# Designing a nanobody against a DUF2147 domain-containing protein

The target is a DUF2147 domain-containing protein: MTIGIRSAVGGQQLASGLILGLILAATPAYAADPSGTWVRPSTGTQVNFYSCGAGLCAKIVAVKDAAKKGTVGTVIMNGAKKTGDNKWEGSLLNTDNGNTYAGHVTLVGGGLKLEGCALGGIVCTGETWQRVK

The starting nanobody, numbered sequentially rather than by an antibody scheme: QVQLQESGGGLVQAGGSLRLSCAASGNVSSIAPMGWYRQAPGKEREFVAGIRAGDITKYADSVKGRFTISRDNAKNTVYLQMNSLKPEDTAVYYCAVVVVYDRYTLDRYDYWGQGTQVTVSS

Predicted structure:
Amino acid sequence: MTIGIRSAVGGQQLASGLILGLILAATPAYAADPSGTWVRPSTGTQVNFYSCGAGLCAKIVAVKDAAKKGTVGTVIMNGAKKTGDNKWEGSLLNTDNGNTYAGHVTLVGGGLKLEGCALGGIVCTGETWQRVK
Amino acid sequence: QVQLQESGGGLVQAGGSLRLSCAASGNVSSIAPMGWYRQAPGKEREFVAGIRAGDITKYADSVKGRFTISRDNAKNTVYLQMNSLKPEDTAVYYCAVVVVYDRYTLDRYDYWGQGTQVTVSS
């Protein structure tokens, strides 16, 4: 006589770890405080962002290139204003060439996107910095 | 290097027109973003107009509808057509080009011309 039906009703499997993944504890950094030290991936330069009055300031705190050691302590953003939940805009100093740009700071996905803009914003260049661990 | 040569400035009566040219030479892409700034005596330099690849343009509010930026990619030259000129348009006009060497490292240089004087008399 044939019969060998194995019924594994998988109620347990549906209730298992996938629901724990729902915990949304991976809900992220909110449009949070840009304050703290961030590292530029391309150069290893570290910048500290901090509140200065009602604005946002930034200062170079470390560099990997010994030739640029003299730039440590330079304020590169002084009083940028908040323009959105995760956005700040203000003057940005490039210590490599001494030029000031229209600086844009955006918090995205745990990173800090720092851009310098020119020609009324028709061109912007920059990269996303990582929070120092 | 990159060099910029402005031309076409001068004296013009209010309501008149003038066309500025800026030729870029040296190690610069023919599609590099270019544009114009101006500086009146006692004022900070201000943006006027810009153009980038795909003929994407931007204008300062004070010049919209009166100024037109255009580009001849073959000559690596940008033009500013200035119509309905007013005394407040009097300034030194500077051409600029943005050269991006590496978008990921912020390796970018903005080059400036020597400027050309525009004077609008009433």
């Amino acid at each position: 006589m044939t019969i060998g039906i194995r019924s594994a009703v998988g109620g347990q499997q549906l209730a298992s770890g996938l629901i724990l993944g729902l915990i949304l504890a991976a809900t992220p950094a909110y449009a949070a405080d840009p304050s703290g030290t961030w590292v530029r991936p391309s150069t290893g330069t570290q910048v500290n962002f901090y509140s200065c009055g009602a604005g946002l300031c930034a200062k170079i705190v470390a560099v990997k290139d010994a030739a640029k050691k003299g730039t440590v302590g330079t304020v590169i953003m002084n009083g940028a204003k908040k323009t959105g939940d995760n956005k700040w805009e203000g003057s940005l100093l490039n210590t490599d060439n001494g030029n000031t740009y229209a600086g844009h700071v955006t918090l995205v996905g745990g990173g800090l996107k720092l851009e310098g803009c020119a020609l009324g914003g028709i061109v912007c260049t920059g990269e996303t910095w990582q929070r120092v661990k | 290097q990159v060099q910029l040569q402005e031309s076409g400035g001068g004296l013009v009566q209010a309501g008149g027109s003038l066309r500025l040219s800026c030729a870029a030479s040296g190690n610069v892409s023919s599609i590099a973003p270019m544009g114009w700034y101006r500086q009146a005596p006692g004022k900070e330099r201000e943006f006027v107009a810009g153009i980038r690849a795909g003929d994407i343009t931007k204008y300062a509010d004070s010049v919209k509808g009166r100024f037109t930026i255009s580009r001849d990619n073959a000559k690596n030259t940008v033009y500013l057509q200035m119509n309905s000129l007013k005394p407040e348009d009097t300034a030194v006009y500077y051409c600029a080009v943005v050269v991006v060497y590496d978008r990921y490292t912020l390796d970018r240089y903005d080059y400036w011309g020597q400027g050309t004087q525009v004077t609008v008399s009433s």

All structures and outcomes here are computed, and none comes from measurement.

## P33Y, A96R and R103E

The first variant changes the binder by P33Y in CDR1 and A96R and R103E in CDR3, and the modelled interface deteriorates sharply. Originally, P33 rests against target V123, while A96 and R103 graze target L119 and G126, respectively. The variant cannot be placed reliably on the target, so contacts cannot show which change is responsible. The starting design remains the running best.

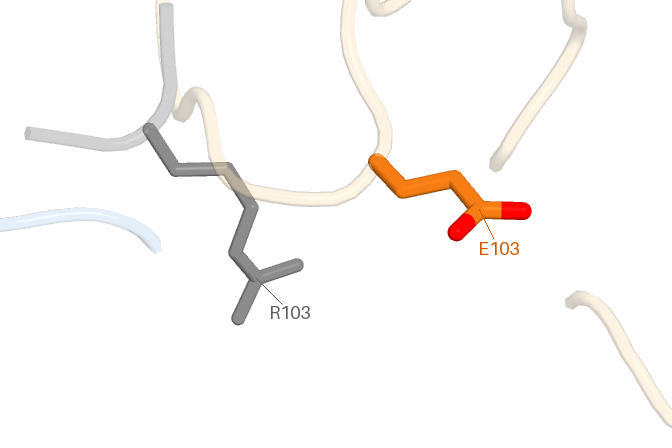
R103E laid onto the earlier pose, with the old side chain gray and the new orange; target residues, blue in close-ups, are too distant to appear here. Throughout, dashed lines are the polar contacts of just the one model drawn; some don't hold up in repeat predictions, and the text doesn't count them.

## V100I

With V100I in CDR3, the modelled interface is essentially unchanged. Valine and isoleucine both lie against target T125, and the extra carbon finds no new partner. The change is not kept.

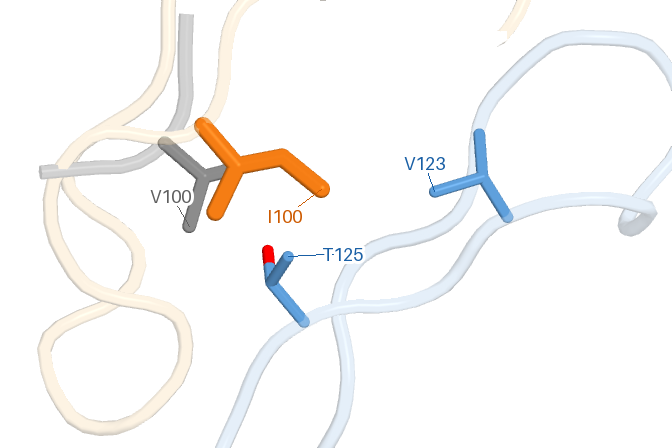
V100I beside target V123 and T125.

## R108I

The calculation favors R108I in CDR3. Arginine lies against target Y101 and hydrogen-bonds to T125 and the G116 backbone. Isoleucine gives up those bonds but fits against target Y101, G116, C117, A118 and T125, while its backbone bonds to target N94. This strand surface seems to suit a compact hydrophobic side chain. The pose also shifts, bringing binder Y104 against target K68, and binder L106 against target L92 and N94. This variant becomes the running best.

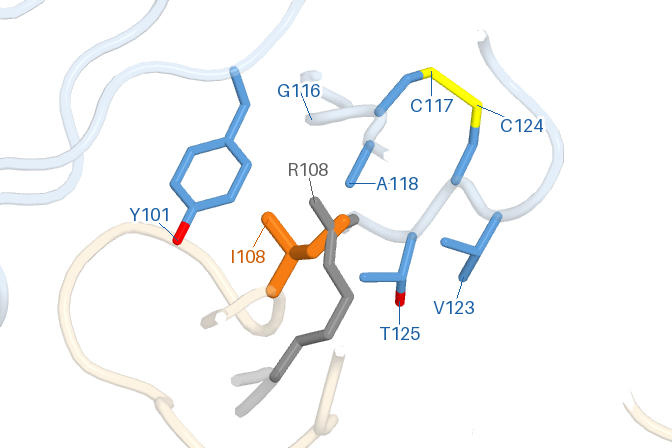
R108I among target Y101, G116, C117, A118 and T125.

## P33T and Y104D

Combining P33T with Y104D in CDR3 makes the modelled interface deteriorate. T33 keeps target V123 and adds L119. Y104 lies against target V63, K68 and D96; aspartate retains only K68 from that packing, although it adds hydrogen bonds to target T45 and D96. Lost aromatic packing may contribute, but neither change is isolated. Both are dropped.

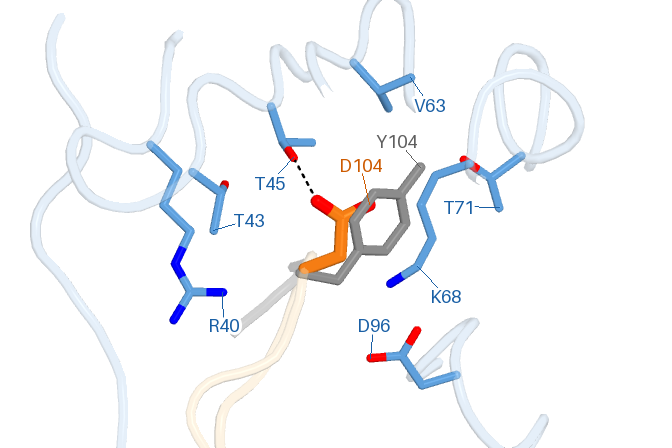
Y104D with target R40, T45, V63, K68 and D96.

## I108M

I108M is disfavored by the calculation and is discarded. Methionine keeps all of isoleucine's partners and adds target V123, so the contacts do not explain the result. Its more flexible chain may be costlier to hold in place.

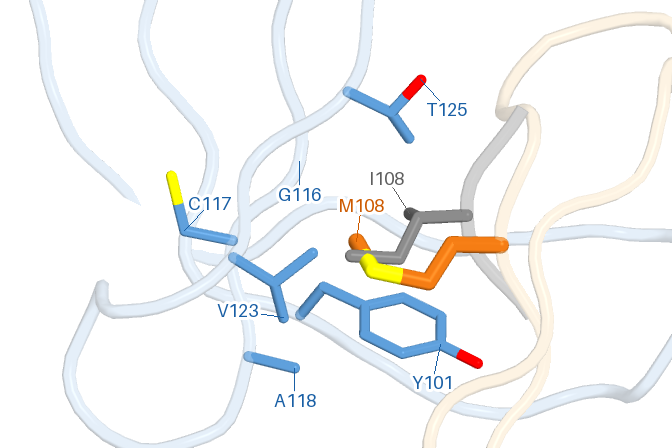
I108M near target Y101, C117, V123 and T125.

## T57P

The modelled interface deteriorates with T57P in CDR2. Threonine only brushes target I122, and proline makes no lasting contact. Farther away, binder I108 trades target G116 for V123, and binder Y104 loses target K68. Proline restricts the backbone, which might disturb how the binder sits. T57 stays.

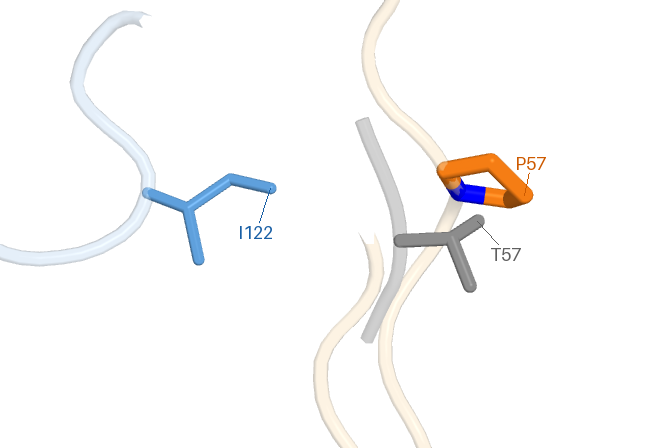
T57P beside target I122.

## Y104Q

Y104Q is neither favored nor disfavored. Glutamine preserves tyrosine's packing with target V63 and K68 and adds a hydrogen bond to T71, while its backbone exchanges target R40 for D96 as a partner. An aromatic ring therefore appears dispensable here. The running best is unchanged.

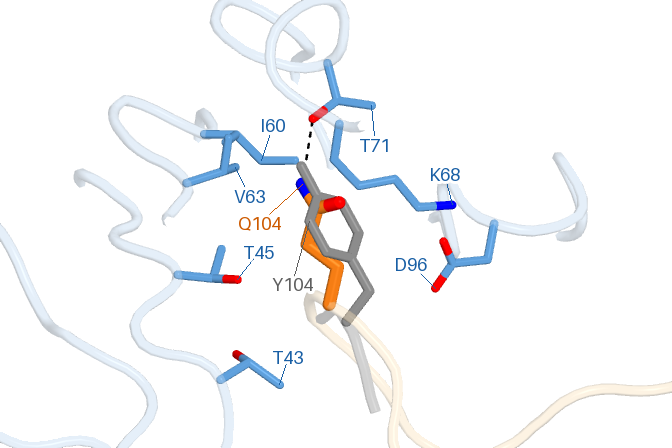
Y104Q with target T45, V63, K68, T71 and D96.

## Y104G and L106V

Shortening two CDR3 residues, Y104G and L106V, improves the modelled interface. Glycine loses tyrosine's packing but retains a backbone hydrogen bond to target R40. Valine keeps target L92 and N94 while releasing Y101. Elsewhere, binder T105 reaches target W129, and binder Y109 meets target N94 and hydrogen-bonds to D96. Smaller residues may let the loop settle differently, though neither change can take sole credit. Both are carried forward.

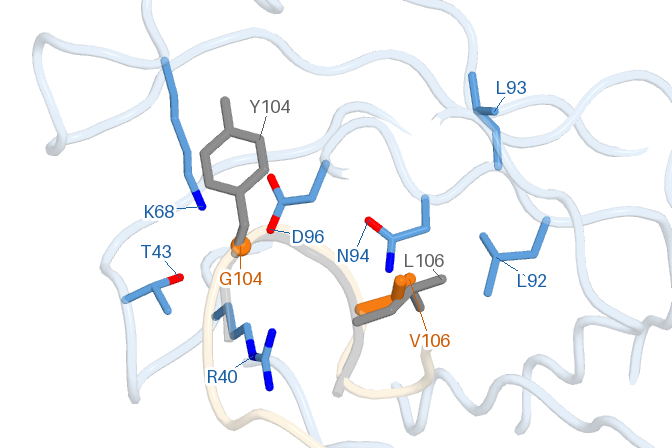
Y104G and L106V with target R40, K68, L92, N94 and D96.

## I108E

The calculation strongly disfavors I108E. Of isoleucine's target partners, glutamate keeps only T125. The pose shifts, and binder K58, V100 and G104 lose their contacts with target I122, T125 and R40, respectively. A carboxylate is costly to remove from water and probably suits this patch poorly. The running best keeps I108.

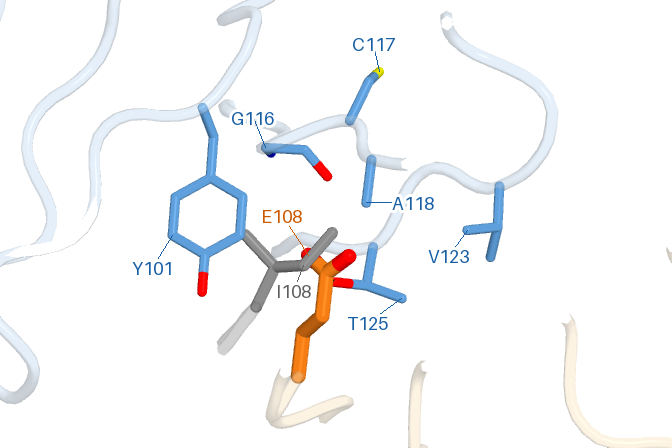
I108E near target Y101, G116, C117, A118 and T125.

## D102N

With D102N in CDR3, the modelled interface improves. Aspartate forms a salt bridge with target R40 but also sits near the negatively charged target E127. Asparagine only grazes target R40 and T43, while the binder's G104 backbone gains a bond to target T45. Relief of charge repulsion plausibly outweighs the lost salt bridge. N102 joins the running best.

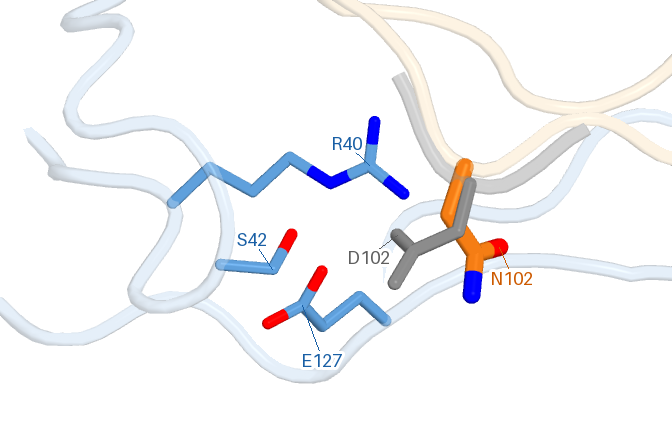
D102N with target R40, S42 and E127.

## G35F and I108L

Pairing G35F in CDR1 with I108L makes the modelled interface deteriorate greatly. Where glycine hardly reaches target L119, phenylalanine presses against L119, I122 and V123, and binder F47 loses target L119 and G120. Leucine retains most of isoleucine's partners but loses target A118. The new ring may crowd F47 away, although leucine could also contribute. Neither change is kept.

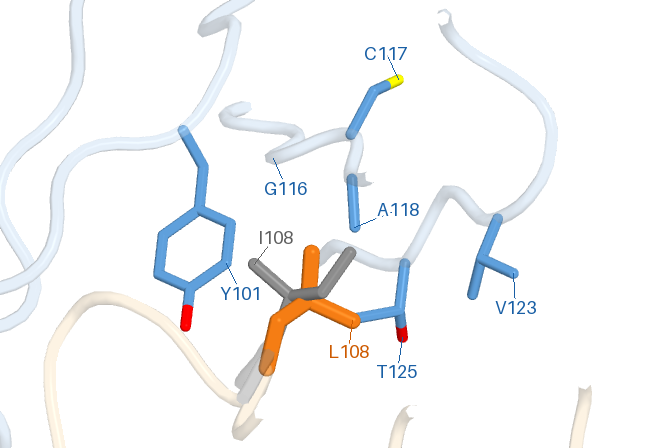
I108L among target Y101, G116, C117, A118 and T125.

## I108R and Y109Q

I108R with Y109Q, both in CDR3, is heavily disfavored by the calculation. Arginine recovers its original hydrogen bonds but loses the packing with target G116, C117 and A118 and the backbone bond to N94. Glutamine holds neither of Y109's target partners, N94 and D96. The pose shifts, and binder G104 loses its bonds to target R40 and T43. Losses at either position could matter, and the pair is dropped.

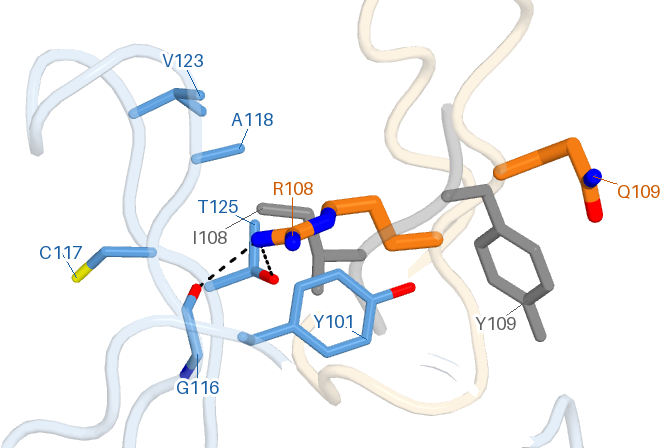
I108R and Y109Q, with the old binder laid onto the new pose, near target Y101, G116 and T125.

## I56L and D107G

The modelled interface holds about level with I56L in CDR2 and D107G in CDR3. Either side chain at binder position 56 merely skims target I122. Glycine removes D107's salt bridge with target R40, while binder T105 gains target I60 and I76. These effects may offset each other. The running best stays as it is.

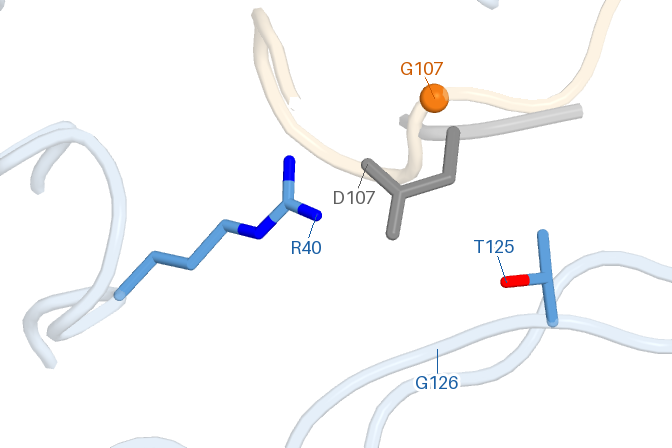
D107G beside target R40, T125 and G126.

## V100I, R103Q and D107G

Together, V100I, R103Q and D107G are favored by the calculation. I100 maintains contact with target T125. R103 only brushes the target, whereas Q103 bonds through its backbone to target R40. G107 again sacrifices the salt bridge, and binder T105 gains target I60. Removing a positive charge near target R40 may help, but R103Q is not tested alone, so the gain belongs to the combination. All three enter the running best.

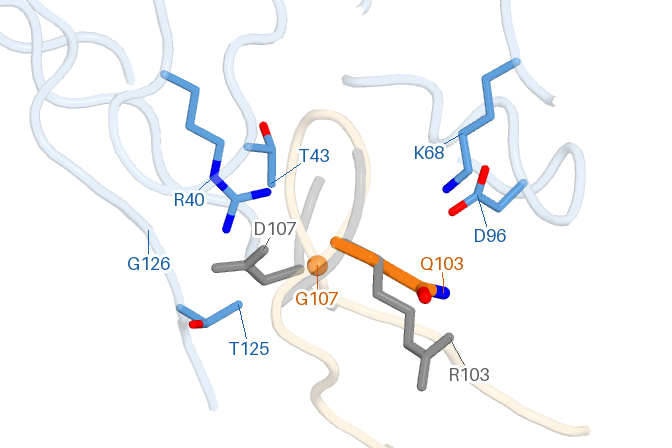
R103Q and D107G with target R40, T43, D96 and T125.

## P33F, I100V and N102H

Under P33F, I100V and N102H, the modelled interface deteriorates. F33 reaches beyond target V123 to L119 and I122, but binder Y37 loses its hydrogen bond to target L119, and binder F47 loses target L119 and G120. V100 still meets target T125. Histidine lacks the hydrogen bonds that N102 now makes to target R40 and S42. Crowding and lost bonds are both plausible causes, and the variant is set aside.

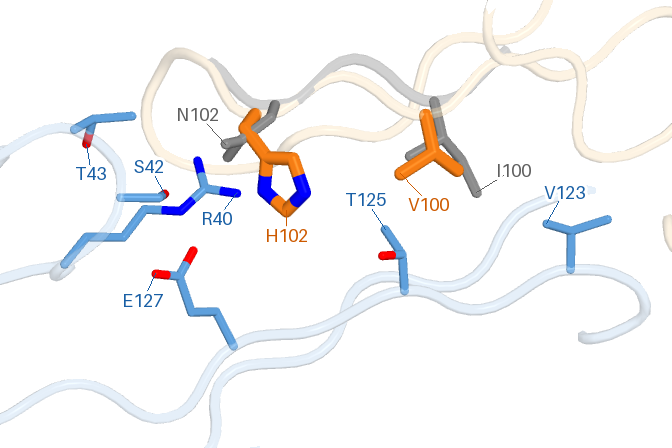
N102H and I100V with target R40, S42, T125 and E127.

## The resulting design

The overall best carries V100I, D102N, R103Q, Y104G, L106V, D107G and R108I, all in CDR3. The calculation strongly favors it over the start, and its interface is confidently predicted.

Its sequence is: QVQLQESGGGLVQAGGSLRLSCAASGNVSSIAPMGWYRQAPGKEREFVAGIRAGDITKYADSVKGRFTISRDNAKNTVYLQMNSLKPEDTAVYYCAVVVIYNQGTVGIYDYWGQGTQVTVSS

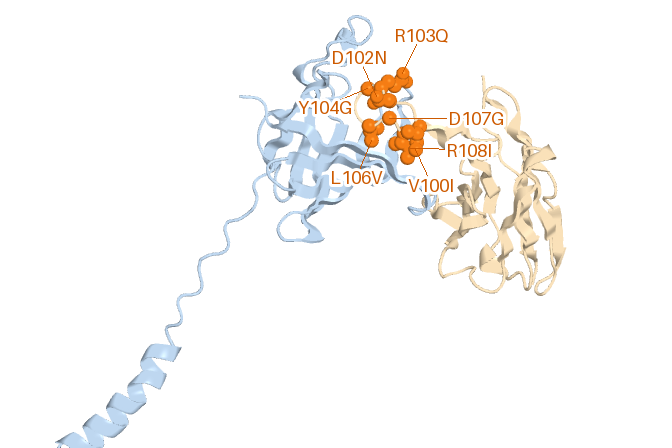
The final complex, with the target pale blue, the binder pale orange and side chains that differ from the start as orange spheres.

## What this target wants from a binder

The predictions favor preserving the binder's fit around target L119 to V123. Binder P33, Y37, F47 and V98 supply nonpolar surface, while Y37, R52 and K58 hydrogen-bond to the target backbone. Variants adding aromatic bulk at binder position 33 or 35 are disfavored, though always alongside other changes.

In CDR3, the clearest preference is for branched, hydrophobic isoleucine at 108, against target Y101, G116 and C117; arginine, methionine and especially glutamate do worse. Binder I100, T105 and V106 add compact packing, while Y109 and D110 hydrogen-bond to target D96 and to target N99 and Y101, respectively.

Near target R40, the predictions favor a neutral binder loop, with asparagine at 102 and, as parts of combined changes, glutamine at 103 and glycine at 104 and 107. This loop relies on hydrogen bonds, often from its backbone, and appears to need no salt bridge to R40. An acidic side chain close to target E127 is best avoided.